A histidine on a β-strand of ribosome-binding factor A, from Bryobacterales, marks one end of the site studied here. From there the surface runs across a leucine-bearing loop to a helix lined with leucines and arginines. The binder is an 87-residue minibinder with two helices. All structures and outcomes are computer predictions, and none has been measured.

Target: MDEHRVQRVAEALRDELSELIAYELADPRVSGVSVTDVHVSPDLKIASVRLSLPEDADKKQVLDAMNHAKSFIKRELAIRLDLFRIPELRFEADLSLSANPRLEHLLKRVRKGRPRDGESVTPPPERSEKKPEP

Starting binder: SAAEAAAKYRRELLELIEKLFNLFIEFIEEALESIRELLEELRESESEEERRALIEEIRKTMERIKKNTRYFVTTVTELLEELAAVQ

Modelled complex:
Amino acid sequence: MDEHRVQRVAEALRDELSELIAYELADPRVSGVSVTDVHVSPDLKIASVRLSLPEDADKKQVLDAMNHAKSFIKRELAIRLDLFRIPELRFEADLSLSANPRLEHLLKRVRKGRPRDGESVTPPPERSEKKPEP
Amino acid sequence: SAAEAAAKYRRELLELIEKLFNLFIEFIEEALESIRELLEELRESESEEERRALIEEIRKTMERIKKNTRYFVTTVTELLEELAAVQ
């Protein structure tokens, strides 16, 4: 199978899965879930779908809900993508740091708070621990 | 004051480094569990096509581990250098 075709299928699946999860699944266990990556095997038989979960979500409950909806999802994907055969969907939680927008926000905030006169912040000799000013 | 700002910045750096470690540990545990499960499926596979697909899934998971580990190491190293500079 052509690598470019596999990639196009993965991108199309990613787009349509994102729409289905956002708008067509009513199960509250998948509320706030989004698709971060789709990888399709070279033989087009398996699609690994990685999901970003809300911070307070139970991973097992989310994956159970997605697996419960799998038949519906496959039928909708077949219709929307005009594909005769949809790969077997395998849902996984995505815990990648690089795609974590909350982590990126925290890093940016910490860097923005960097003291301006770093050379004058060399360790204080007396190690004073005064209370912060209001 | 400059001293109070530095102390606050130092605390924030440490908290962020700890959060990065906790998030990375969670990622690694899940990634290794996924590979362990794929290896079990591979051991029980009876078809060349299925084995090829499973090996590809493992390979992609290894790529995710490599990329996320590089991000983690690069980011934590940067924050540790910042922490040392504030000292």
């Amino acid at each position: 199978m052509d690598e470019h075709r596999v990639q196009r299928v993965a991108e199309a699946l990613r787009d349509e899965l994102s729409e289905l999860i956002a708008y067509e699944l009513a199960d509250p266990r998948v509320s706030g879930v989004s698709v971060t990556d789709v990888h399709v095997s070279p033989d087009l038989k398996i699609a690994s779908v990685r999901l970003s979960l809300p911070e307070d979500a139970d991973k097992k409950q989310v994956l159970d809900a997605m697996n419960h909806a799998k038949s519906f999802i496959k039928r909708e994907l077949a219709i929307r993508l005009d594909l005769f055969r949809i790969p077997e969907l395998r849902f996984e939680a995505d815990l990648s740091l690089s795609a974590n927008p909350r982590l990126e926000h925290l890093l940016k905030r910490v860097r923005k708070g960097r003291p301006r006169d770093g050379e004058s912040v060399t360790p204080p000799p007396e190690r004073s621990e005064k209370k912060p000013e209001p | 004051s400059a001293a109070e700002a530095a102390a606050k910045y130092r605390r924030e750096l440490l908290e962020l480094i700890e959060k990065l470690f906790n998030l990375f540990i969670e990622f690694i545990e899940e990634a290794l569990e996924s590979i362990r499960e794929l290896l079990e499926e591979l051991r029980e596979s009876e078809s060349e096509e299925e084995r090829r697909a499973l090996i590809e899934e493992i390979r992609k998971t290894m790529e995710r581990i490599k990329k996320n580990t590089r991000y983690f190491v690069t980011t934590v190293t940067e924050l540790l250098e910042e922490l040392a500079a504030v000292q």

Each round mutates the running best, initially the starting binder. Mutated residues always belong to the binder, and the partners they touch belong to the target.

## Round 1: L16N+E41D+E82T

Leu16, on the first helix, rests against Leu106, Leu107 and Val110. Glu41 has no steady partner, and Glu82, on the second helix, forms a salt bridge with Arg114. Carrying L16N+E41D+E82T, the binder is predicted to attach less firmly. Asn16 retains only Val110, Asp41 grazes Arg90, and Thr82 meets Val121. A polar amide probably suits the leucine patch poorly, though the lost bridge may also matter.

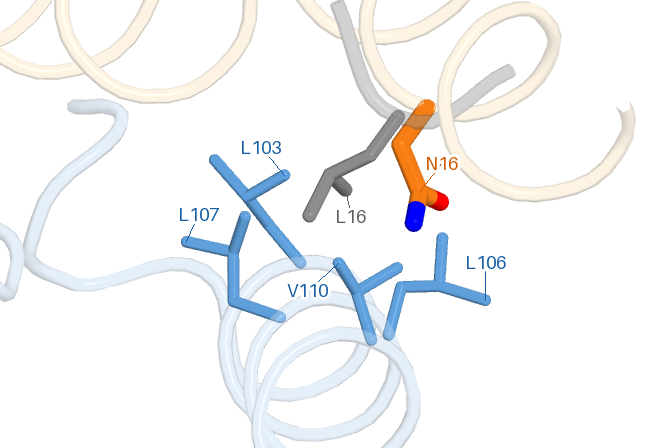
L16N beside target Leu106, Leu107 and Val110, with the old side chain gray, the new one orange and target residues blue. Here and below, any dashes link polar atoms that lie close in one sampled model; some don't hold up in repeat predictions, and the text doesn't count them.

## Round 2: E82M

Glu82 lies along Arg114 and pairs with its charge. Variant E82M is predicted to enhance affinity and becomes the running best. Methionine keeps touching Arg114 and adds Val110, suggesting that a long nonpolar side chain is worth more here than an exposed salt bridge.

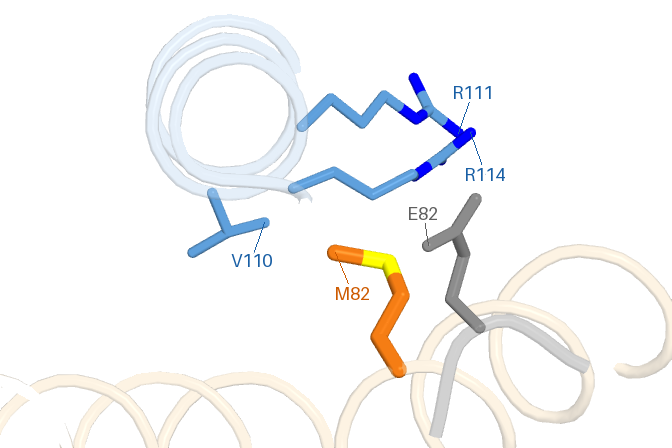
E82M with target Val110, Arg111 and Arg114.

## Round 3: L23N+K60Y+K67D

Leu23 touches Leu97 in the target's loop, Lys60 on the second helix touches His39, and Lys67 has no steady contact. Against the running best, L23N+K60Y+K67D raises predicted affinity, and all three are carried forward. Asn23 meets Leu103, while Asp67 stays free. Tyr60 hydrogen-bonds to Asp37 and lies against His39 and Arg50, and binder Arg64 gains a bridge to target Asp94. The tyrosine plausibly helps, but its share is not isolated.

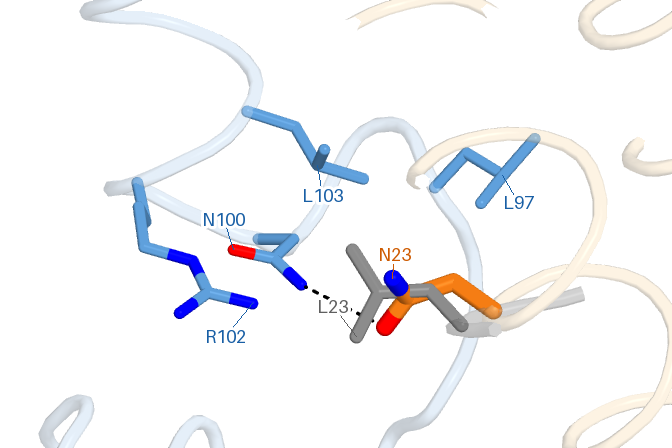
L23N near target Leu97 and Leu103.

## Round 4: L16R

Leu16 sits among Leu106, Leu107 and Val110 on the target's helix. Carrying L16R, the binder is expected to attach far less firmly. Arginine loses Leu107 and approaches Arg109, and the binder shifts. Placing a charge on a nonpolar patch, beside a like charge, is the likely cost.

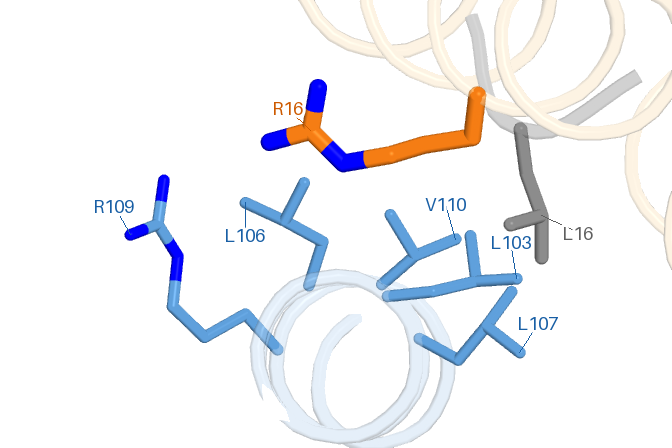
L16R with target Leu106, Leu107, Arg109 and Val110.

## Round 5: E30S+S34R+E57F

On the first helix, Glu30 bridges to Lys59 and touches Leu95, while Ser34 brushes Glu92. Glu57, on the second, hydrogen-bonds to His39 and Ser48. Variant E30S+S34R+E57F roughly preserves predicted affinity and is not adopted. Ser30 loses the bridge, Arg34 forms one with Glu92, and Phe57 covers His39, Ser41, Ile46 and Ser48. Gains and losses may cancel.

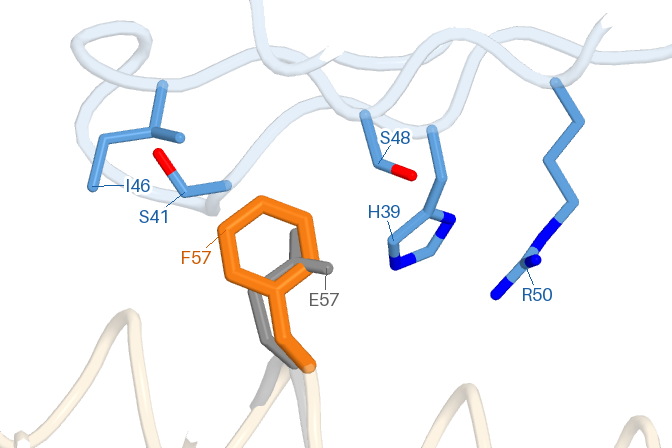
E57F with target His39, Ser41, Ile46 and Ser48.

## Round 6: E56D

Glu56 hydrogen-bonds to His39 and leans on both it and Pro42. Relative to the running best, E56D keeps predicted affinity near baseline, so Glu56 stays. The shorter acid retains the hydrogen bond and the proline contact, which apparently suffices.

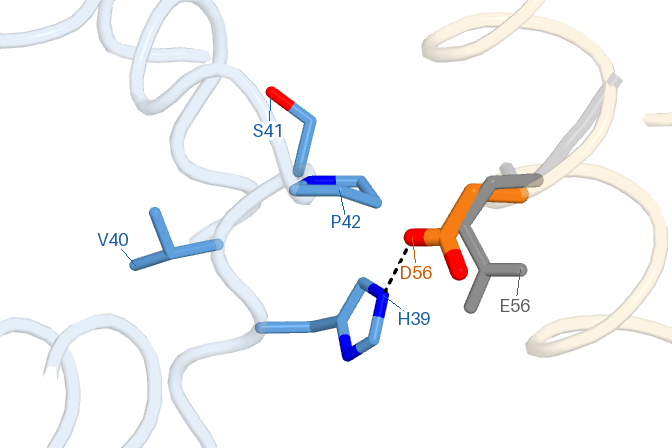
E56D near target His39 and Pro42.

## Round 7: E30G+E57M+Y60K

Glu30 pairs with Lys59, Glu57 bonds to His39 and Ser48, and Tyr60 spans Asp37, His39 and Arg50. With E30G+E57M+Y60K, the modelled binder attaches less firmly. Gly30 has no steady contact, Met57 reaches only Ile46, and Lys60 loses Asp37 while bringing positive charge near Arg50. Any of these could contribute, as could glycine's tendency to destabilize helices.

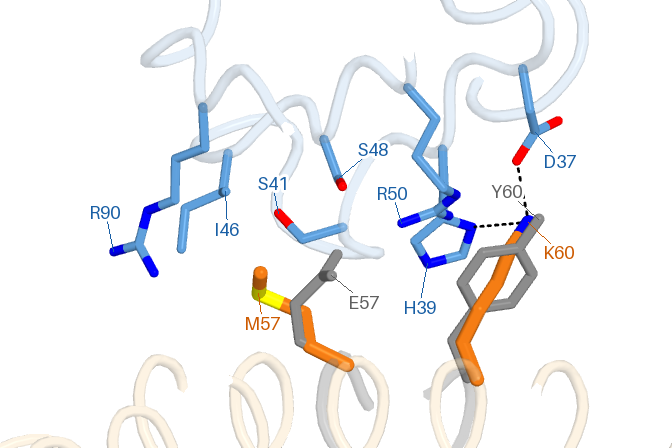
Y60K and E57M near target Asp37, His39, Ile46 and Arg50.

## Round 8: R64D

Arg64, on the second helix, lies against Arg50 despite their like charges and bridges to Asp94. Variant R64D is computed to lower affinity. Aspartate pairs with Arg50 but gives up Asp94, and binder Glu56 loses its bond to target His39. The arginine's reach seems to outweigh the apparent repulsion.

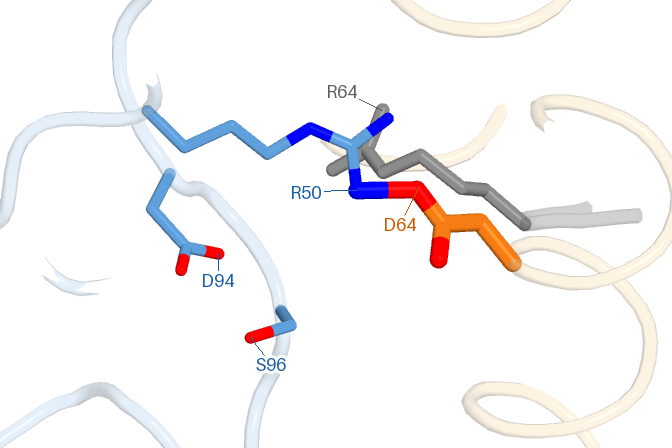
R64D with target Arg50 and Asp94.

## Round 9: L13M+F27I+E57K

Leu13 touches Val110, Phe27 covers Leu95 and Ser96 in the loop, and Glu57 bonds to His39 and Ser48. Compared with the running best, L13M+F27I+E57K sharply lowers predicted affinity. No reliable placement emerges, so contacts cannot explain the result. Losing the aromatic ring or putting lysine near target Arg50 are possible causes.

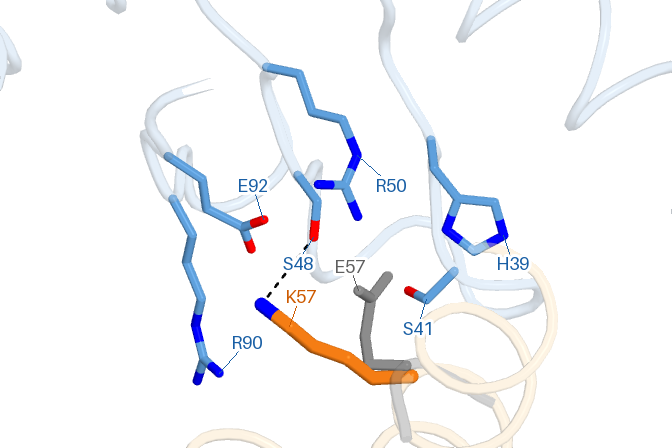
E57K near target His39, Ser48 and Arg50.

## Round 10: E41L

In the running best, Glu41 on the first helix bridges to Arg90. Carrying E41L, the binder is predicted to attach about as firmly, and the mutation is not kept. Leucine finds no steady partner, so the bridge appears dispensable.

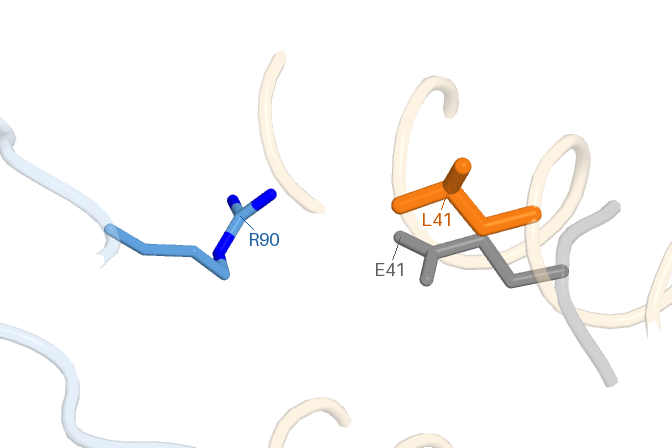
E41L near target Arg90.

## Round 11: L39I+Y60K+K66R

Leu39 and Lys66 make no steady target contact, whereas Tyr60 touches Asp37, His39 and Arg50. Variant L39I+Y60K+K66R is predicted to lower affinity greatly. Ile39 and Arg66 remain off the interface, Lys60 keeps only His39, and the binder moves. Suspicion falls on losing tyrosine, although the other two mutations could disturb the binder's fold.

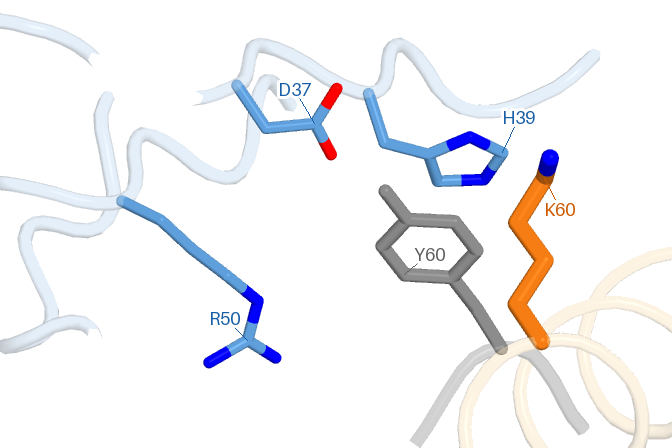
Y60K with target Asp37, His39 and Arg50.

## Round 12: E41A+Y71R+F72M

Glu41 pairs with Arg90. On the second helix, Tyr71 touches Leu97 and Ser98 and hydrogen-bonds to Glu104, while Phe72 also touches Leu97. Against the running best, E41A+Y71R+F72M lowers modelled affinity. Ala41 loses the bridge, Arg71 and Met72 merely graze the loop, and the pose changes. Since the bridge proved dispensable in round 10's prediction, the missing rings are likelier causes.

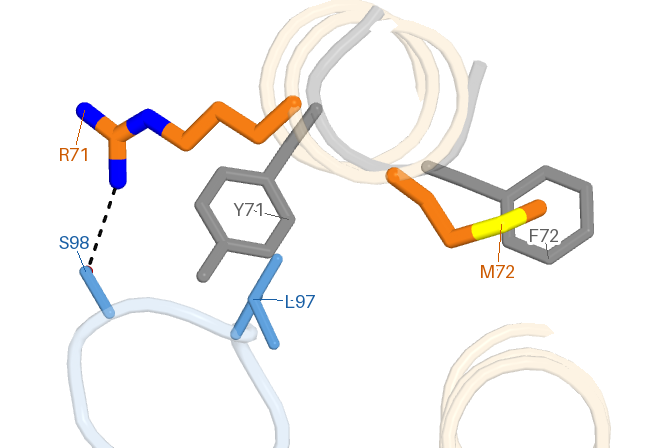
Y71R and F72M near target Leu97 and Ser98, with the old binder laid onto the new pose.

## Round 13: E12T+E30Q+F72K

Glu12, on the first helix, touches Val110, Glu30 meets Lys59 and Leu95, and Phe72 rests on Leu97. Carrying E12T+E30Q+F72K, the binder is expected to attach far less firmly. Its position is too uncertain to read contacts from. A lysine facing nonpolar Leu97 is one plausible problem.

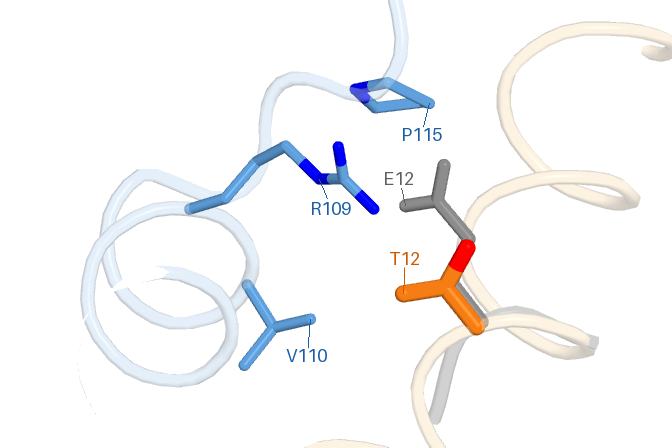
E12T near target Arg109, Val110 and Pro115, with the variant laid onto the earlier design's pose.

## Round 14: E30R+Y60E+M82R

Glu30 pairs with Lys59, Tyr60 bonds to Asp37, and Met82 rests on Val110. Variant E30R+Y60E+M82R is predicted to lower affinity. The binder shifts, and Arg30 keeps only Leu95. Glu60 bridges to Arg50 but approaches Asp37, while Arg82 trades Val110 for Arg111 and nears Arg114. These two like-charge encounters may outweigh the new bridge.

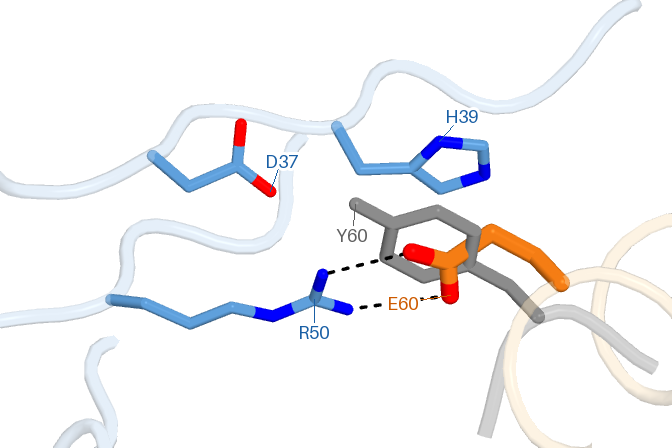
Y60E with target Asp37, His39 and Arg50.

## Round 15: E26D+E56W+E78D

Glu26 touches Leu95, Glu56 bonds to His39, and Glu78 bridges to Arg111. With the running best as baseline, E26D+E56W+E78D lowers computed affinity. Asp26 scarcely reaches Leu95, and Asp78 keeps its bridge. Trp56 spreads from His39 to Pro42 without the hydrogen bond, and its bulk may cause the accompanying shift in pose.

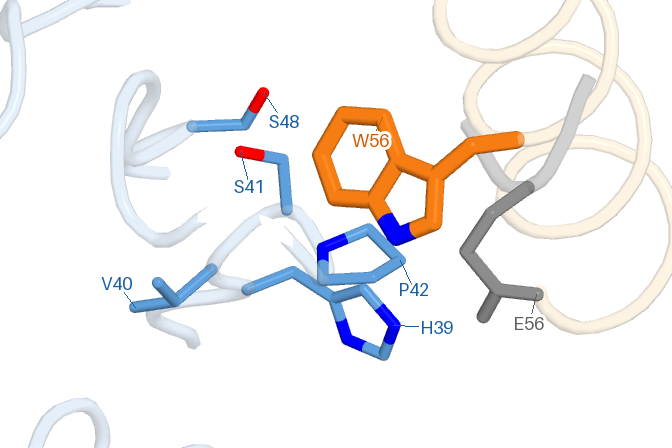
E56W with target His39, Val40, Ser41 and Pro42.

## Round 16: L16S+S34R+Y60T

Leu16 covers Leu106, Leu107 and Val110, Ser34 brushes Glu92, and Tyr60 spans Asp37, His39 and Arg50. Carrying L16S+S34R+Y60T, the binder is predicted to attach much less firmly. In a shifted pose, Ser16 only skims Leu106 and Val110, and neither Arg34 nor Thr60 holds a contact. Shrinking two large side chains probably loosens both ends of the interface.

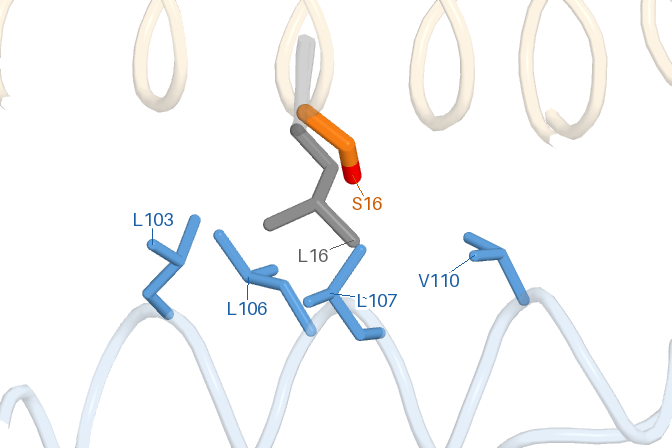
L16S near target Leu106, Leu107 and Val110.

## Round 17: A5L+F27K+E49Y

Ala5 has no steady partner, Phe27 covers Leu95 and Ser96, and Glu49 bridges to Lys45 while sitting near Asp43. Variant A5L+F27K+E49Y is computed to lower affinity sharply. Leu5 grazes Asp117, and Tyr49 grazes Asp43 and Lys45. Lys27 keeps Leu95 and bonds to the backbone of Asp94, but the binder moves. The loop may need the ring's broad nonpolar face.

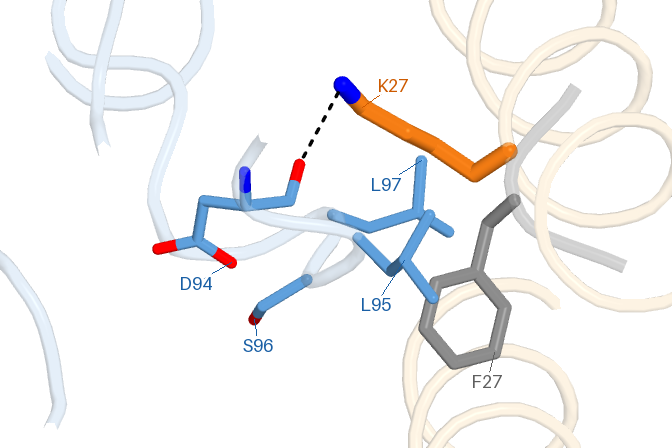
F27K with target Asp94, Leu95 and Ser96.

## Round 18: K19L+E30S+E57F

Lys19, on the first helix, touches Leu106, Glu30 bridges to Lys59, and Glu57 bonds to His39 and Ser48. Against the running best, K19L+E30S+E57F raises predicted affinity, and all three are kept. Leu19 settles on Leu103, Ser30 brushes Leu95, and Phe57 covers His39, Ser41, Ile46 and Ser48. Added nonpolar contact is the likely gain. Round 5 shared two of these mutations, which points toward K19L, but it also included S34R, so credit remains uncertain.

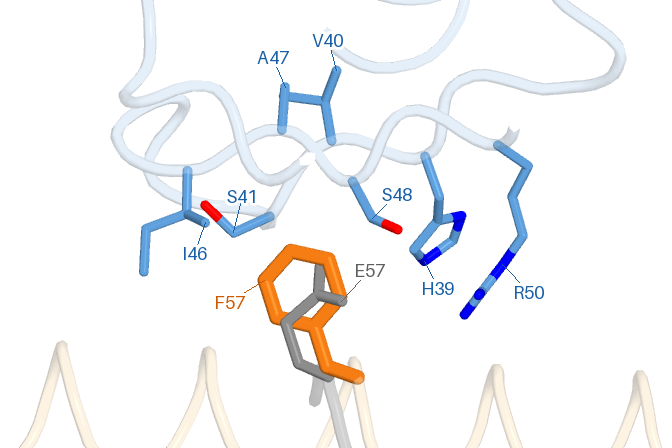
E57F with target His39, Ser41, Ile46 and Ser48.

## What the target wants

The best design overall carries K19L+L23N+E30S+E57F+K60Y+K67D+E82M. Its modelled interface is confident, and it is predicted to bind far better than the starting binder.

Final binder: SAAEAAAKYRRELLELIELLFNNFIEFIESALESIRELLEELRESESEEERRALIEFIRYTMERIKDNTRYFVTTVTELLEMLAAVQ

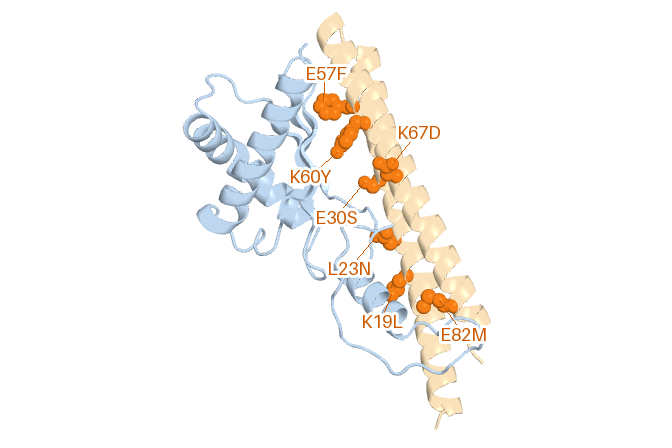
The final complex, with the target pale blue, the binder pale orange and side chains that differ from the start as orange spheres.

Along the target's helix, from Leu103 to Val110, the predictions favor nonpolar binder side chains: Leu16, Met82 and probably Leu19. Against the loop at target Leu95 to Ser98, they appear to favor the binder's aromatic Phe27, Tyr71 and Phe72, though these are only changed alongside other mutations.

Around target His39, they favor binder Tyr60 bonding to target Asp37, and either acid at position 56, with room for phenylalanine at 57. At binder position 64 they prefer arginine, which reaches target Asp94, to aspartate. The salt bridges from binder positions 30 and 41 look expendable.

The predictions argue against polar or charged residues at binder position 16 and, less directly, against replacing the binder's interface rings with lysine or small side chains.